A phenylalanine on one helix of the tail assembly chaperone from Microbacteriaceae offered a binder something distinctive: an aromatic ring amid aliphatic and polar side chains. The site around it was mostly helical, and the binder was a nanobody of 117 residues. Every structure and outcome described here was computed, and none rests on a binding measurement.

Target sequence: MATPKTKSEDPGYDFDNWTEDDETKAILAAVPDVRFIIVERRFVGRLTDGTIIEVPLALSLDEVDELQADYSTPVDQFKAILKKLGGEESAKDFSSRDMVEAAILAEKYFRTLQRVQQAAFPE

Starting nanobody: QVQLVESGGGLVQPGGSLRLSCAASRSLDDLFSMGWYRQAPGKERESVASHPFFLRPKYADSVKGRFTISRDNAKNTVYLQMNSLKPEDTAVYYCTTWSFADFGSSWGQGTQVTVSS

Predicted starting complex, target first:
């Protein structure tokens, strides 16, 4: 007695042999590879597609006050900085990217700012 | 999820002082900002003080000159020093943080401050 078989035209997916170890490795591999360097007083980020975003590490007190007054999240603050540097197009390009990629770049930038401040005023 | 524990609330007479503490479950260096909000009965929650990561502290106009936010990185703790307390400062005070690890805000349970004769 033969059991009827329903066939999918969906090639290549292997749901039956997927393990928790496979899932863990795949999740880690899905994290965007965002790198940065510091050149003089500029944060130079590289996104996964090779796009270079350069942002100054020297912000005036007025710029800092404006960011704090107008934006509550670090991603929005980073977008505002990019808009100031490269206009609406730069901000829209950044905001159209993968949310995790954008968050990683913003986090690395603000953490770098913190480390510069901590090095200048160690406690 | 970052855990926050407030302490230091209580009953105090007008003109008195209290120091609130907020202990974080991870290094303050891993947090983008920390701050204090308060909510009095029947009123909306309002920001009291904030300590953004790379910026100077900001204060609500109603508390400027009387309240001071500070941090102790070694203890993963943020403080709110409240001086010259007034009955209008009576509220539940909440510590809050924003972190990239949680991609969002975390809040403590609140600590009651009561300023009364």
């Amino acid at each position: 007695m033969a059991t009827p078989k329903t066939k999918s035209e969906d090639p290549g997916y292997d749901f039956d042999n997927w393990t928790e170890d496979d899932e863990t490795k795949a999740i880690l591999a899905a994290v965007p590879d965002v790198r940065f360097i510091i050149v003089e007083r500029r944060f130079v980020g590289r996104l996964t597609d090779g796009t270079i975003i350069e942002v100054p590490l020297a912000l005036s007190l007025d710029e800092v006050d404006e960011l704090q007054a107008d934006y509550s999240t670090p991603v929005d603050q980073f977008k505002a900085i990019l808009k100031k540097l490269g206009g609406e197009e730069s901000a829209k390009d950044f905001s159209s990217r993968d949310m995790v990629e954008a968050a990683i770049l913003a986090e690395k930038y603000f953490r770098t700012l913190q480390r510069v401040q901590q090095a200048a005023f160690p406690e | 999820q970052v855990q926050l524990v407030e302490s230091g609330g209580g009953l105090v007479q007008p003109g008195g002082s209290l120091r609130l503490s907020c202990a974080a479950s991870r290094s303050l260096d891993d947090l983008f900002s920390m701050g204090w909000y308060r909510q009095a009965p029947g009123k909306e929650r309002e920001s009291v003080a904030s300590h953004p990561f790379f910026l100077r502290p900001k204060y609500a106009d109603s508390v400027k000159g009387r309240f001071t936010i500070s941090r102790d990185n070694a203890k993963n703790t943020v403080y709110l020093q409240m001086n010259s307390l007034k009955p209008e400062d009576t509220a539940v005070y909440y510590c809050t943080t924003w972190s990239f690890a949680d991609f969002g805000s975390s809040w403590g349970q609140g600590t009651q401050v009561t300023v009364s004769s």

Residues are numbered sequentially along each chain, without an antibody numbering scheme. The phenylalanine was target F110, and nanobody F32 from CDR1 and F53 and F54 from CDR2 lay against it. CDR3 placed W98, F100 and F103 on a neighbouring stretch that included target P74, V75 and A103. Nanobody D30 and R56 formed salt bridges with target R111 and D65, respectively. Each round edited the best design so far, called the baseline, and was compared with it.

## Round 1: position 54

F54→E made computed binding go down, and the edit was dropped. In CDR2, the phenylalanine had rested against target V64, F110 and L113. The variant could not be placed reliably on the target, probably because this nonpolar patch offered a carboxylate nothing in exchange for the water it would shed.

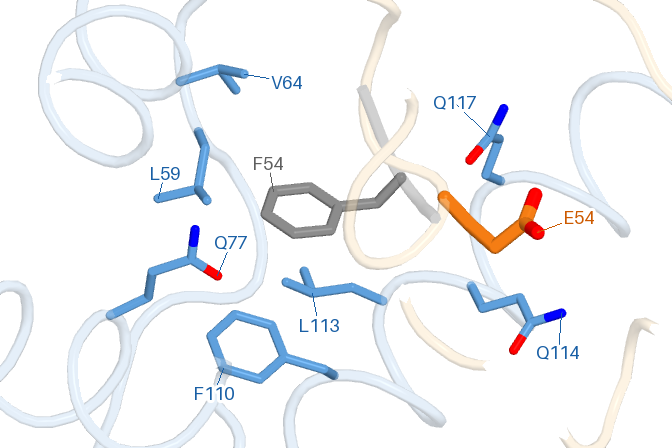
F54→E is shown near target V64, F110 and L113, with the old side chain in gray, the new one in orange and target residues in blue. The close-ups each come from a single predicted structure, whose polar contacts are dashed; the text goes by what most predictions agree on, which may be fewer bonds.

## Round 2: position 52

P52→Y left predicted binding about the same. Like the proline, the tyrosine lay against target Q68, and it added a hydrogen bond to the backbone of target S72. Meanwhile, nanobody F53 lost its contact with target F110, so gain and loss may have cancelled. The baseline kept its proline.

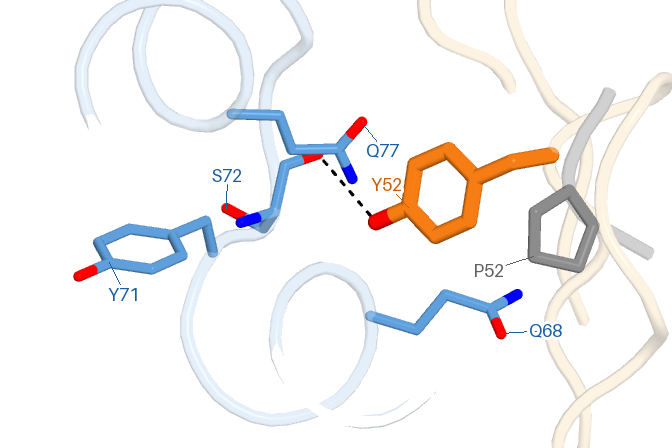
P52→Y is shown beside target Q68, Y71, S72 and Q77.

## Round 3: positions 55, 100 and 103

The variant L55→V + F100→L + F103→Y was predicted to bind worse and was set aside. L55 had touched target V64 and Q68; F100 had covered target P74, A103, A106 and E107; and F103 had met target V75, M99 and A103. No dependable model of the new complex emerged. Smaller side chains or a hydroxyl on a nonpolar surface could each have hurt, but their effects could not be separated.

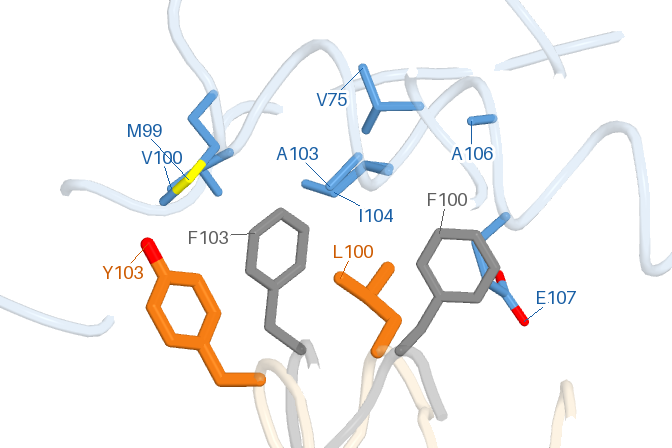
F100→L and F103→Y are shown near target V75, M99, A103, A106 and E107.

## Round 4: positions 29 and 58

With D29→T + K58→N, computed binding hardly moved. D29 had made a backbone hydrogen bond with target R111 and a hydrogen bond to target Q118, whereas threonine only grazed R111. N58 still lay against target Q68, as the lysine had. Elsewhere, nanobody F54 gained a backbone hydrogen bond with target Q117 and F53 slipped off target F110. Neither edit was retained.

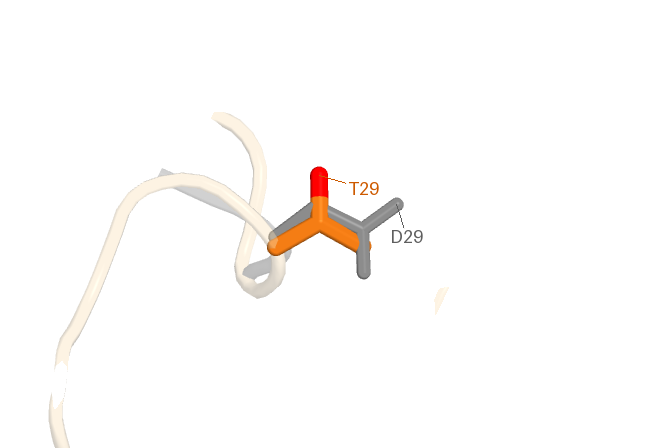
D29→T is shown with the old binder laid onto the new pose and no target residue close enough to be drawn.

## Round 5: position 30

D30→A made no appreciable difference to predicted binding, and the aspartate stayed. Alanine gave up the salt bridge to target R111 and found no lasting contact in its place. The ion pair apparently contributed little, as is common where water competes for both charges.

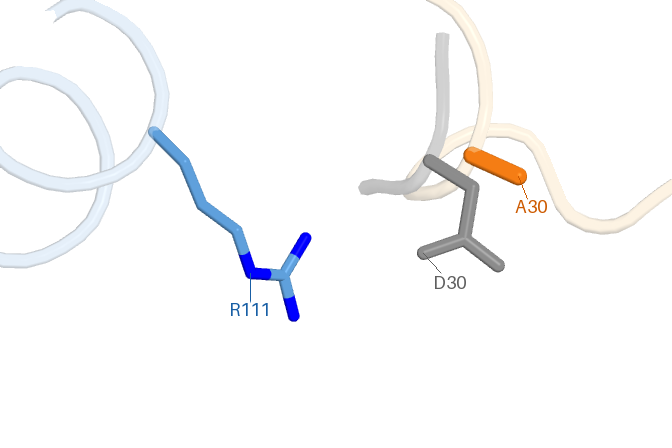
D30→A is shown beside target R111.

## Round 6: position 100

Computed binding went down with F100→P, which was discarded. The CDR3 ring had spanned target P74, A103, A106 and E107, and without it the pose was uncertain. Proline covers less surface and restricts the backbone, and either property might explain the loss.

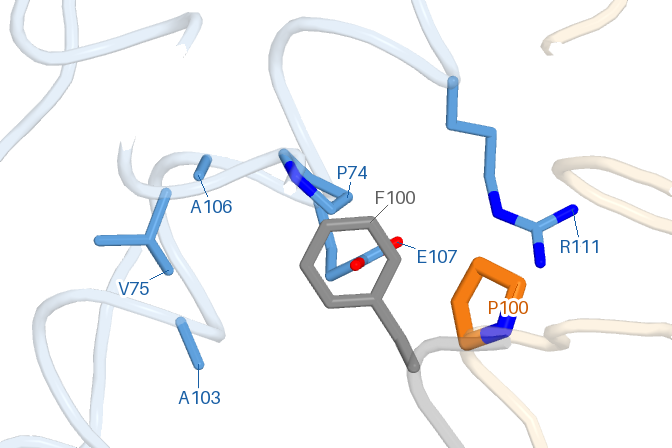
F100→P is shown near target P74, A103, A106 and E107.

## Round 7: positions 52, 53 and 54

P52→I + F53→W + F54→Y was predicted to bind far better and became the baseline. W53 kept the phenylalanine's contacts with target F110 and Q114 and extended to R111. Y54 stayed on target F110 and L113, exchanged V64 for L59 and L67, and formed a hydrogen bond to target Q77. I52 merely brushed Q77, where proline had leaned on target Q68.

The larger indole plausibly covered more of the helix, while tyrosine supplied both a ring for the nonpolar patch and a hydroxyl for the nearby amide. This round alone could not divide the credit among the edits.

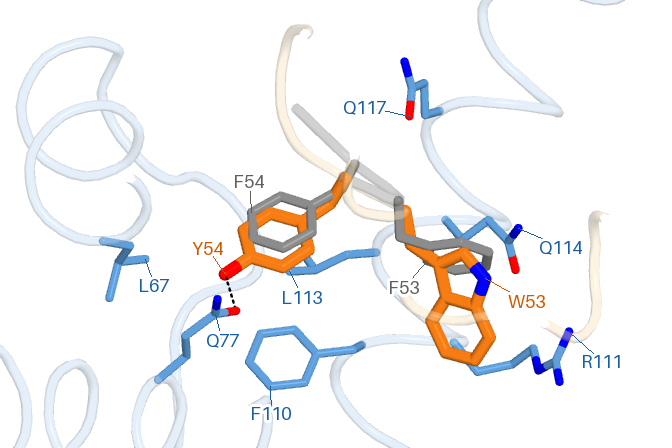
F53→W and F54→Y are shown among target L67, Q77, F110, R111, L113 and Q114.

## Round 8: positions 52 and 100

I52→L + F100→L sent computed binding sharply down, and the baseline stood. I52 had been only lightly in touch with target Q77, while F100 now rested on target P74, A106 and E107. The variant had no trustworthy pose. Loss of the ring was the likelier cause, since both variants with leucine at 100 had fared worse, but neither had tested it alone.

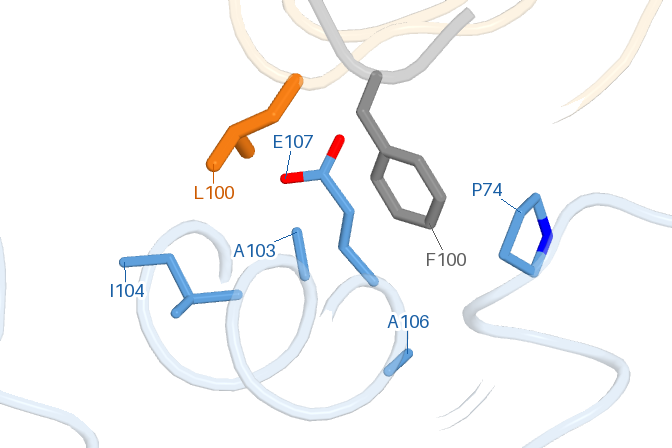
F100→L is shown near target P74, A103, A106 and E107.

## Round 9: positions 55 and 100

The pair L55→I + F100→I was predicted to bind far worse and was not kept. The leucine had lain on target V64 and Q68, and the phenylalanine on target P74, A106 and E107; where their replacements sat was unresolved. Both edits preserved nonpolar character, which suggested that shape or size mattered at one position or both.

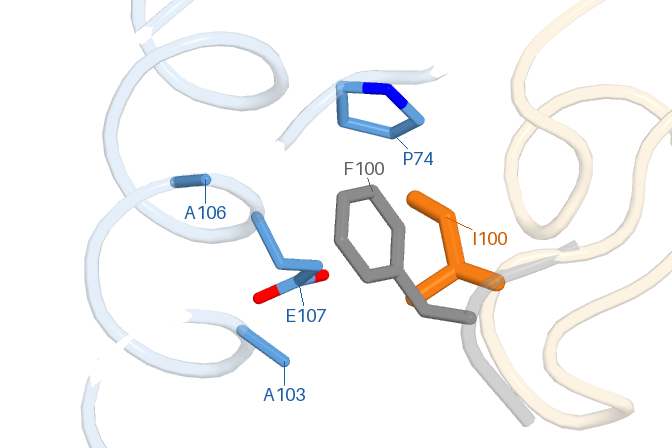
F100→I is shown with target P74, A103, A106 and E107.

## Round 10: position 100

On its own, F100→I drove computed binding far down and was rejected. Again the complex could not be modelled with confidence. This edit was thus enough to produce a large loss without any help from L55→I. A branched aliphatic side chain probably could not reproduce the broad, flat face that phenylalanine presented to target P74, A106 and E107.

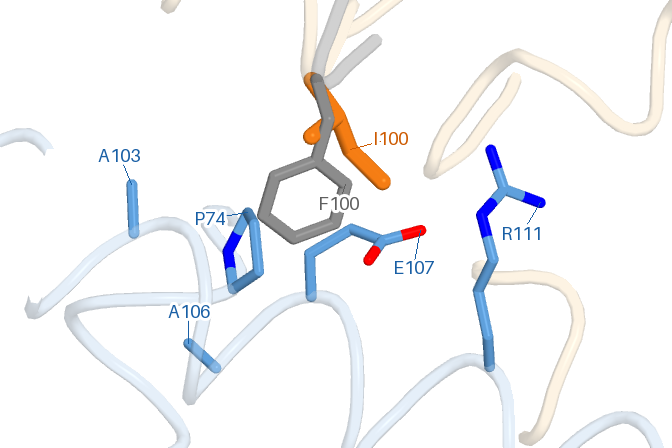
F100→I is shown near target P74, A106, E107 and R111.

## Round 11: position 53

Under the reversion W53→F, computed binding went down, so tryptophan remained. The indole had touched target F110, R111 and Q114, but the smaller ring held only Q114. New packing of nanobody F32 on target T73 and of Y54 on target Q77 did not compensate. This isolated tryptophan as a contributor in the round 7 design, most likely through its greater reach.

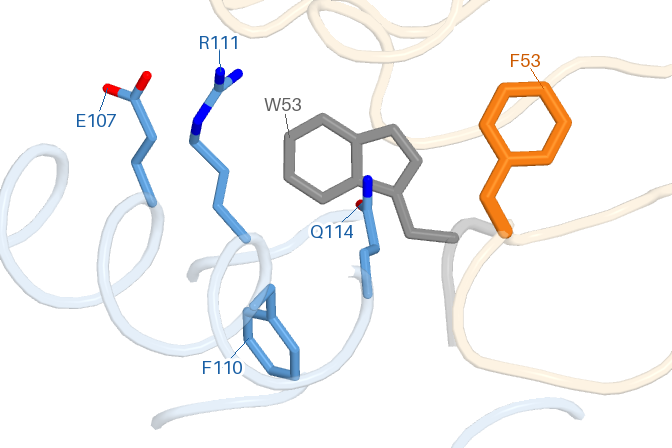
W53→F is shown against target E107, F110, R111 and Q114.

## Round 12: positions 29 and 32

D29→S + F32→V was predicted to bind far worse, and both edits were abandoned. In CDR1, D29 had made a backbone hydrogen bond with target R111, and F32 had bridged target P74 and F110. No reliable pose remained. Threonine at 29 had been tolerated in round 4, so suspicion fell on the short valine, although it was not tested separately.

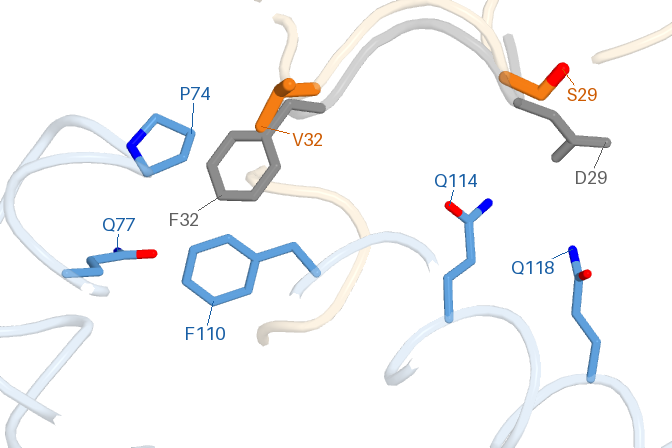
F32→V and D29→S are shown near target P74, Q77, F110, Q114 and Q118.

## Round 13: positions 32, 55 and 58

Computed binding fell steeply with F32→L + L55→W + K58→T, leaving the baseline unchanged. F32 had packed against target P74 and F110, L55 against target V64 and Q68, and K58 against Q68. The variant's placement was too doubtful to reveal new contacts. Removing the ring at 32 or crowding the interface at 55 could each account for the result.

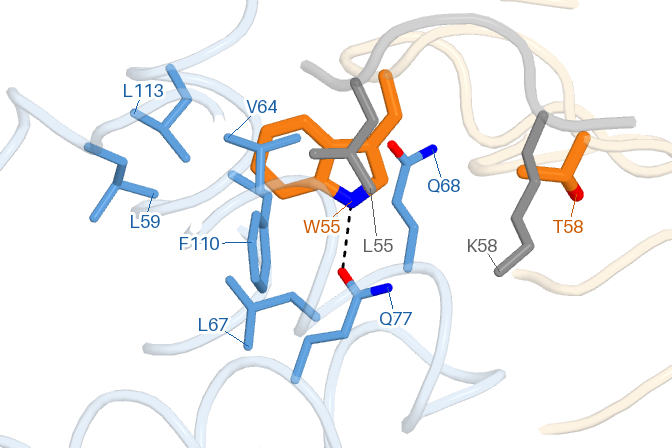
L55→W and K58→T are shown near target V64, L67, Q68 and Q77.

## Round 14: positions 34 and 56

M34→T + R56→P raised computed binding, and both edits entered the baseline. Neither methionine nor threonine at 34 had a lasting contact with the target. Proline at 56 kept the backbone hydrogen bond with target Q68 but gave up the arginine's salt bridge to target D65. The contacts therefore did not explain the gain. Proline may have stiffened CDR2, or threonine may have altered the support beneath the loops.

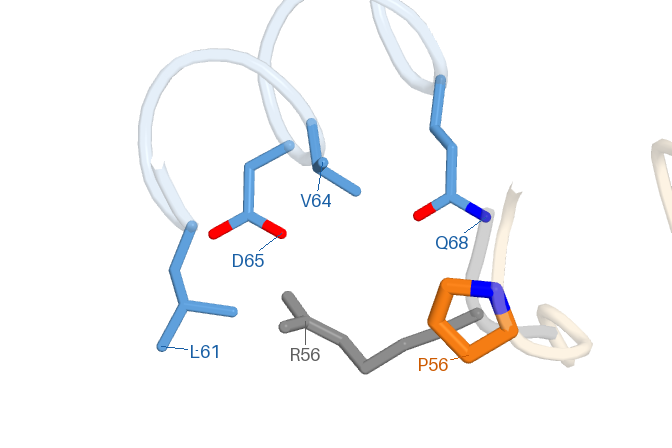
R56→P is shown beside target V64, D65 and Q68.

## Round 15: position 100

With F100→R, the nanobody was predicted to bind far worse, and the edit was dropped. Target E107 might have offered arginine an ion pair, but no convincing pose was found. The phenylalanine had also covered target P74 and A106, and a flexible, charged side chain was presumably a poor substitute on that nonpolar surface.

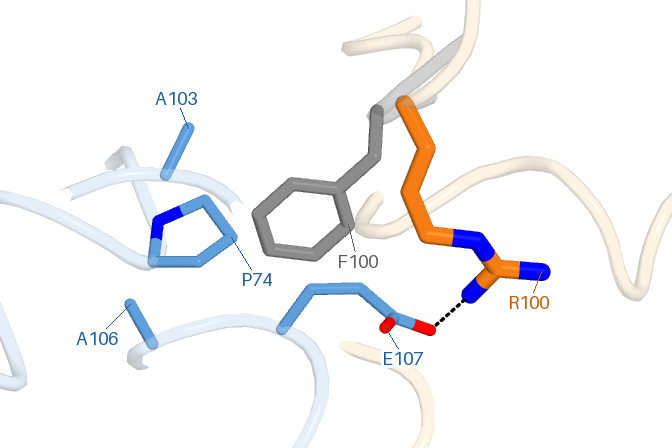
F100→R is shown near target P74, A103, A106 and E107.

## Round 16: position 55

Computed binding went up with L55→G, which was carried forward. Glycine only skimmed target V64 and Q68, where leucine had packed. However, nanobody I52 now lay against Q68, and Y54 gained packing on target V64 and Q77. Backbone hydrogen bonds linking nanobody P56 and K58 to Q68 were lost. Removing the side chain seems to have given the loop room or flexibility to seat its neighbours more closely.

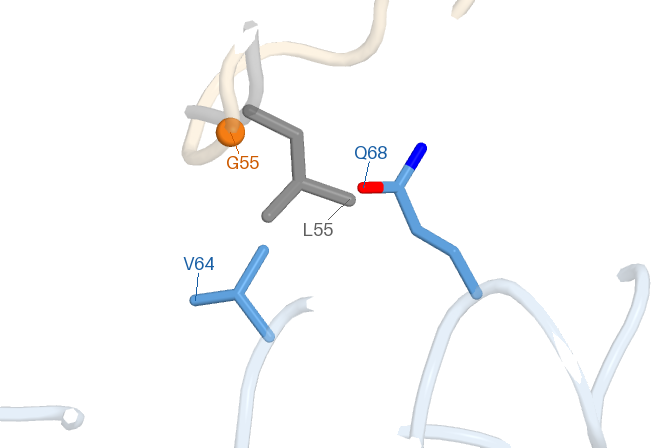
L55→G is shown beside target V64 and Q68.

## Round 17: positions 30 and 100

D30→N + F100→N was predicted to bind far worse and was not adopted. The edits removed the charge that paired with target R111 and the ring that covered target P74, A106 and E107, leaving the pose in doubt. Since D30→A had been neutral in an earlier baseline, the small, polar residue at 100 was the more probable cause.

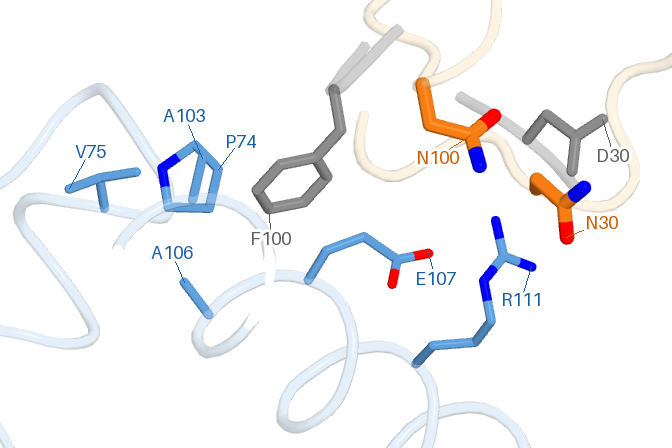
F100→N and D30→N are shown near target P74, A106, E107 and R111, with the variant laid onto the earlier design's pose.

## Round 18: position 53

W53→E brought computed binding far down, so the baseline was retained. Tryptophan had by now stretched across target E107, F110, R111 and Q114, whereas the glutamate variant had no secure placement. Glutamate offered much less packing surface, and any attraction to R111 may have been offset by repulsion from E107.

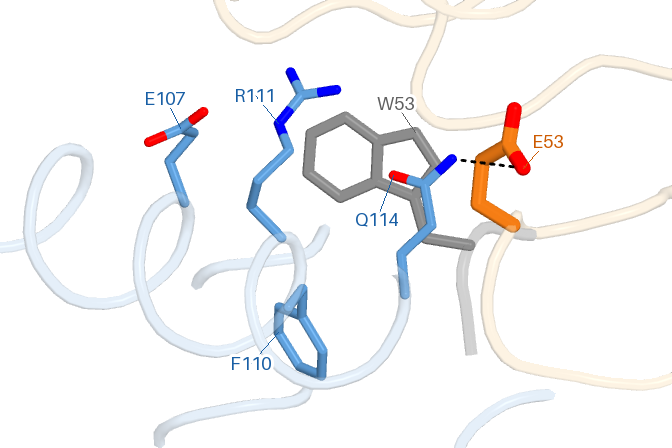
W53→E is shown against target E107, F110, R111 and Q114.

## The final design and its target

The best design overall came from round 16 and carried M34→T + P52→I + F53→W + F54→Y + L55→G + R56→P. It was predicted to bind far better than the starting nanobody, with a confidently modelled interface.

Final nanobody: QVQLVESGGGLVQPGGSLRLSCAASRSLDDLFSTGWYRQAPGKERESVASHIWYGPPKYADSVKGRFTISRDNAKNTVYLQMNSLKPEDTAVYYCTTWSFADFGSSWGQGTQVTVSS

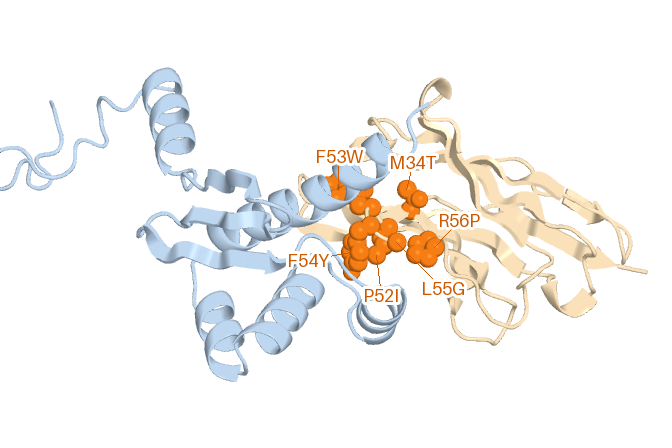
The whole final complex is shown with the target in pale blue, the binder in pale orange and the side chains that differ from the start as orange spheres.

The predictions favored aromatic side chains gathered around target F110. Binder position 53 did best with tryptophan, broad enough to reach from target E107 to Q114. Tyrosine at 54 suited the patch formed by target L59, V64, L67, F110 and L113 while hydrogen bonding to Q77, though its benefit was never isolated. Phenylalanine at 32 joined target P74 to F110, and both variants lacking it were predicted to bind far worse, albeit with other edits present.

On the adjoining surface, the predictions consistently favored phenylalanine at binder position 100, over target P74, A106 and E107. Binder W98 on target T73 and P74, and F103 on target V75, M99 and A103, completed the patch, but neither was tested alone. In CDR2, glycine was preferred to leucine at 55, and proline at 56 was favored together with threonine at 34.

Salt bridges appeared secondary: the one from binder D30 to target R111 could be removed with little predicted effect, and the one from R56 to target D65 was given up in an improved design, although binder K58 paired with D65 in the final model. The predictions argued most clearly against glutamate at 53 or 54, a smaller ring at 53, and every replacement tried for the ring at 100.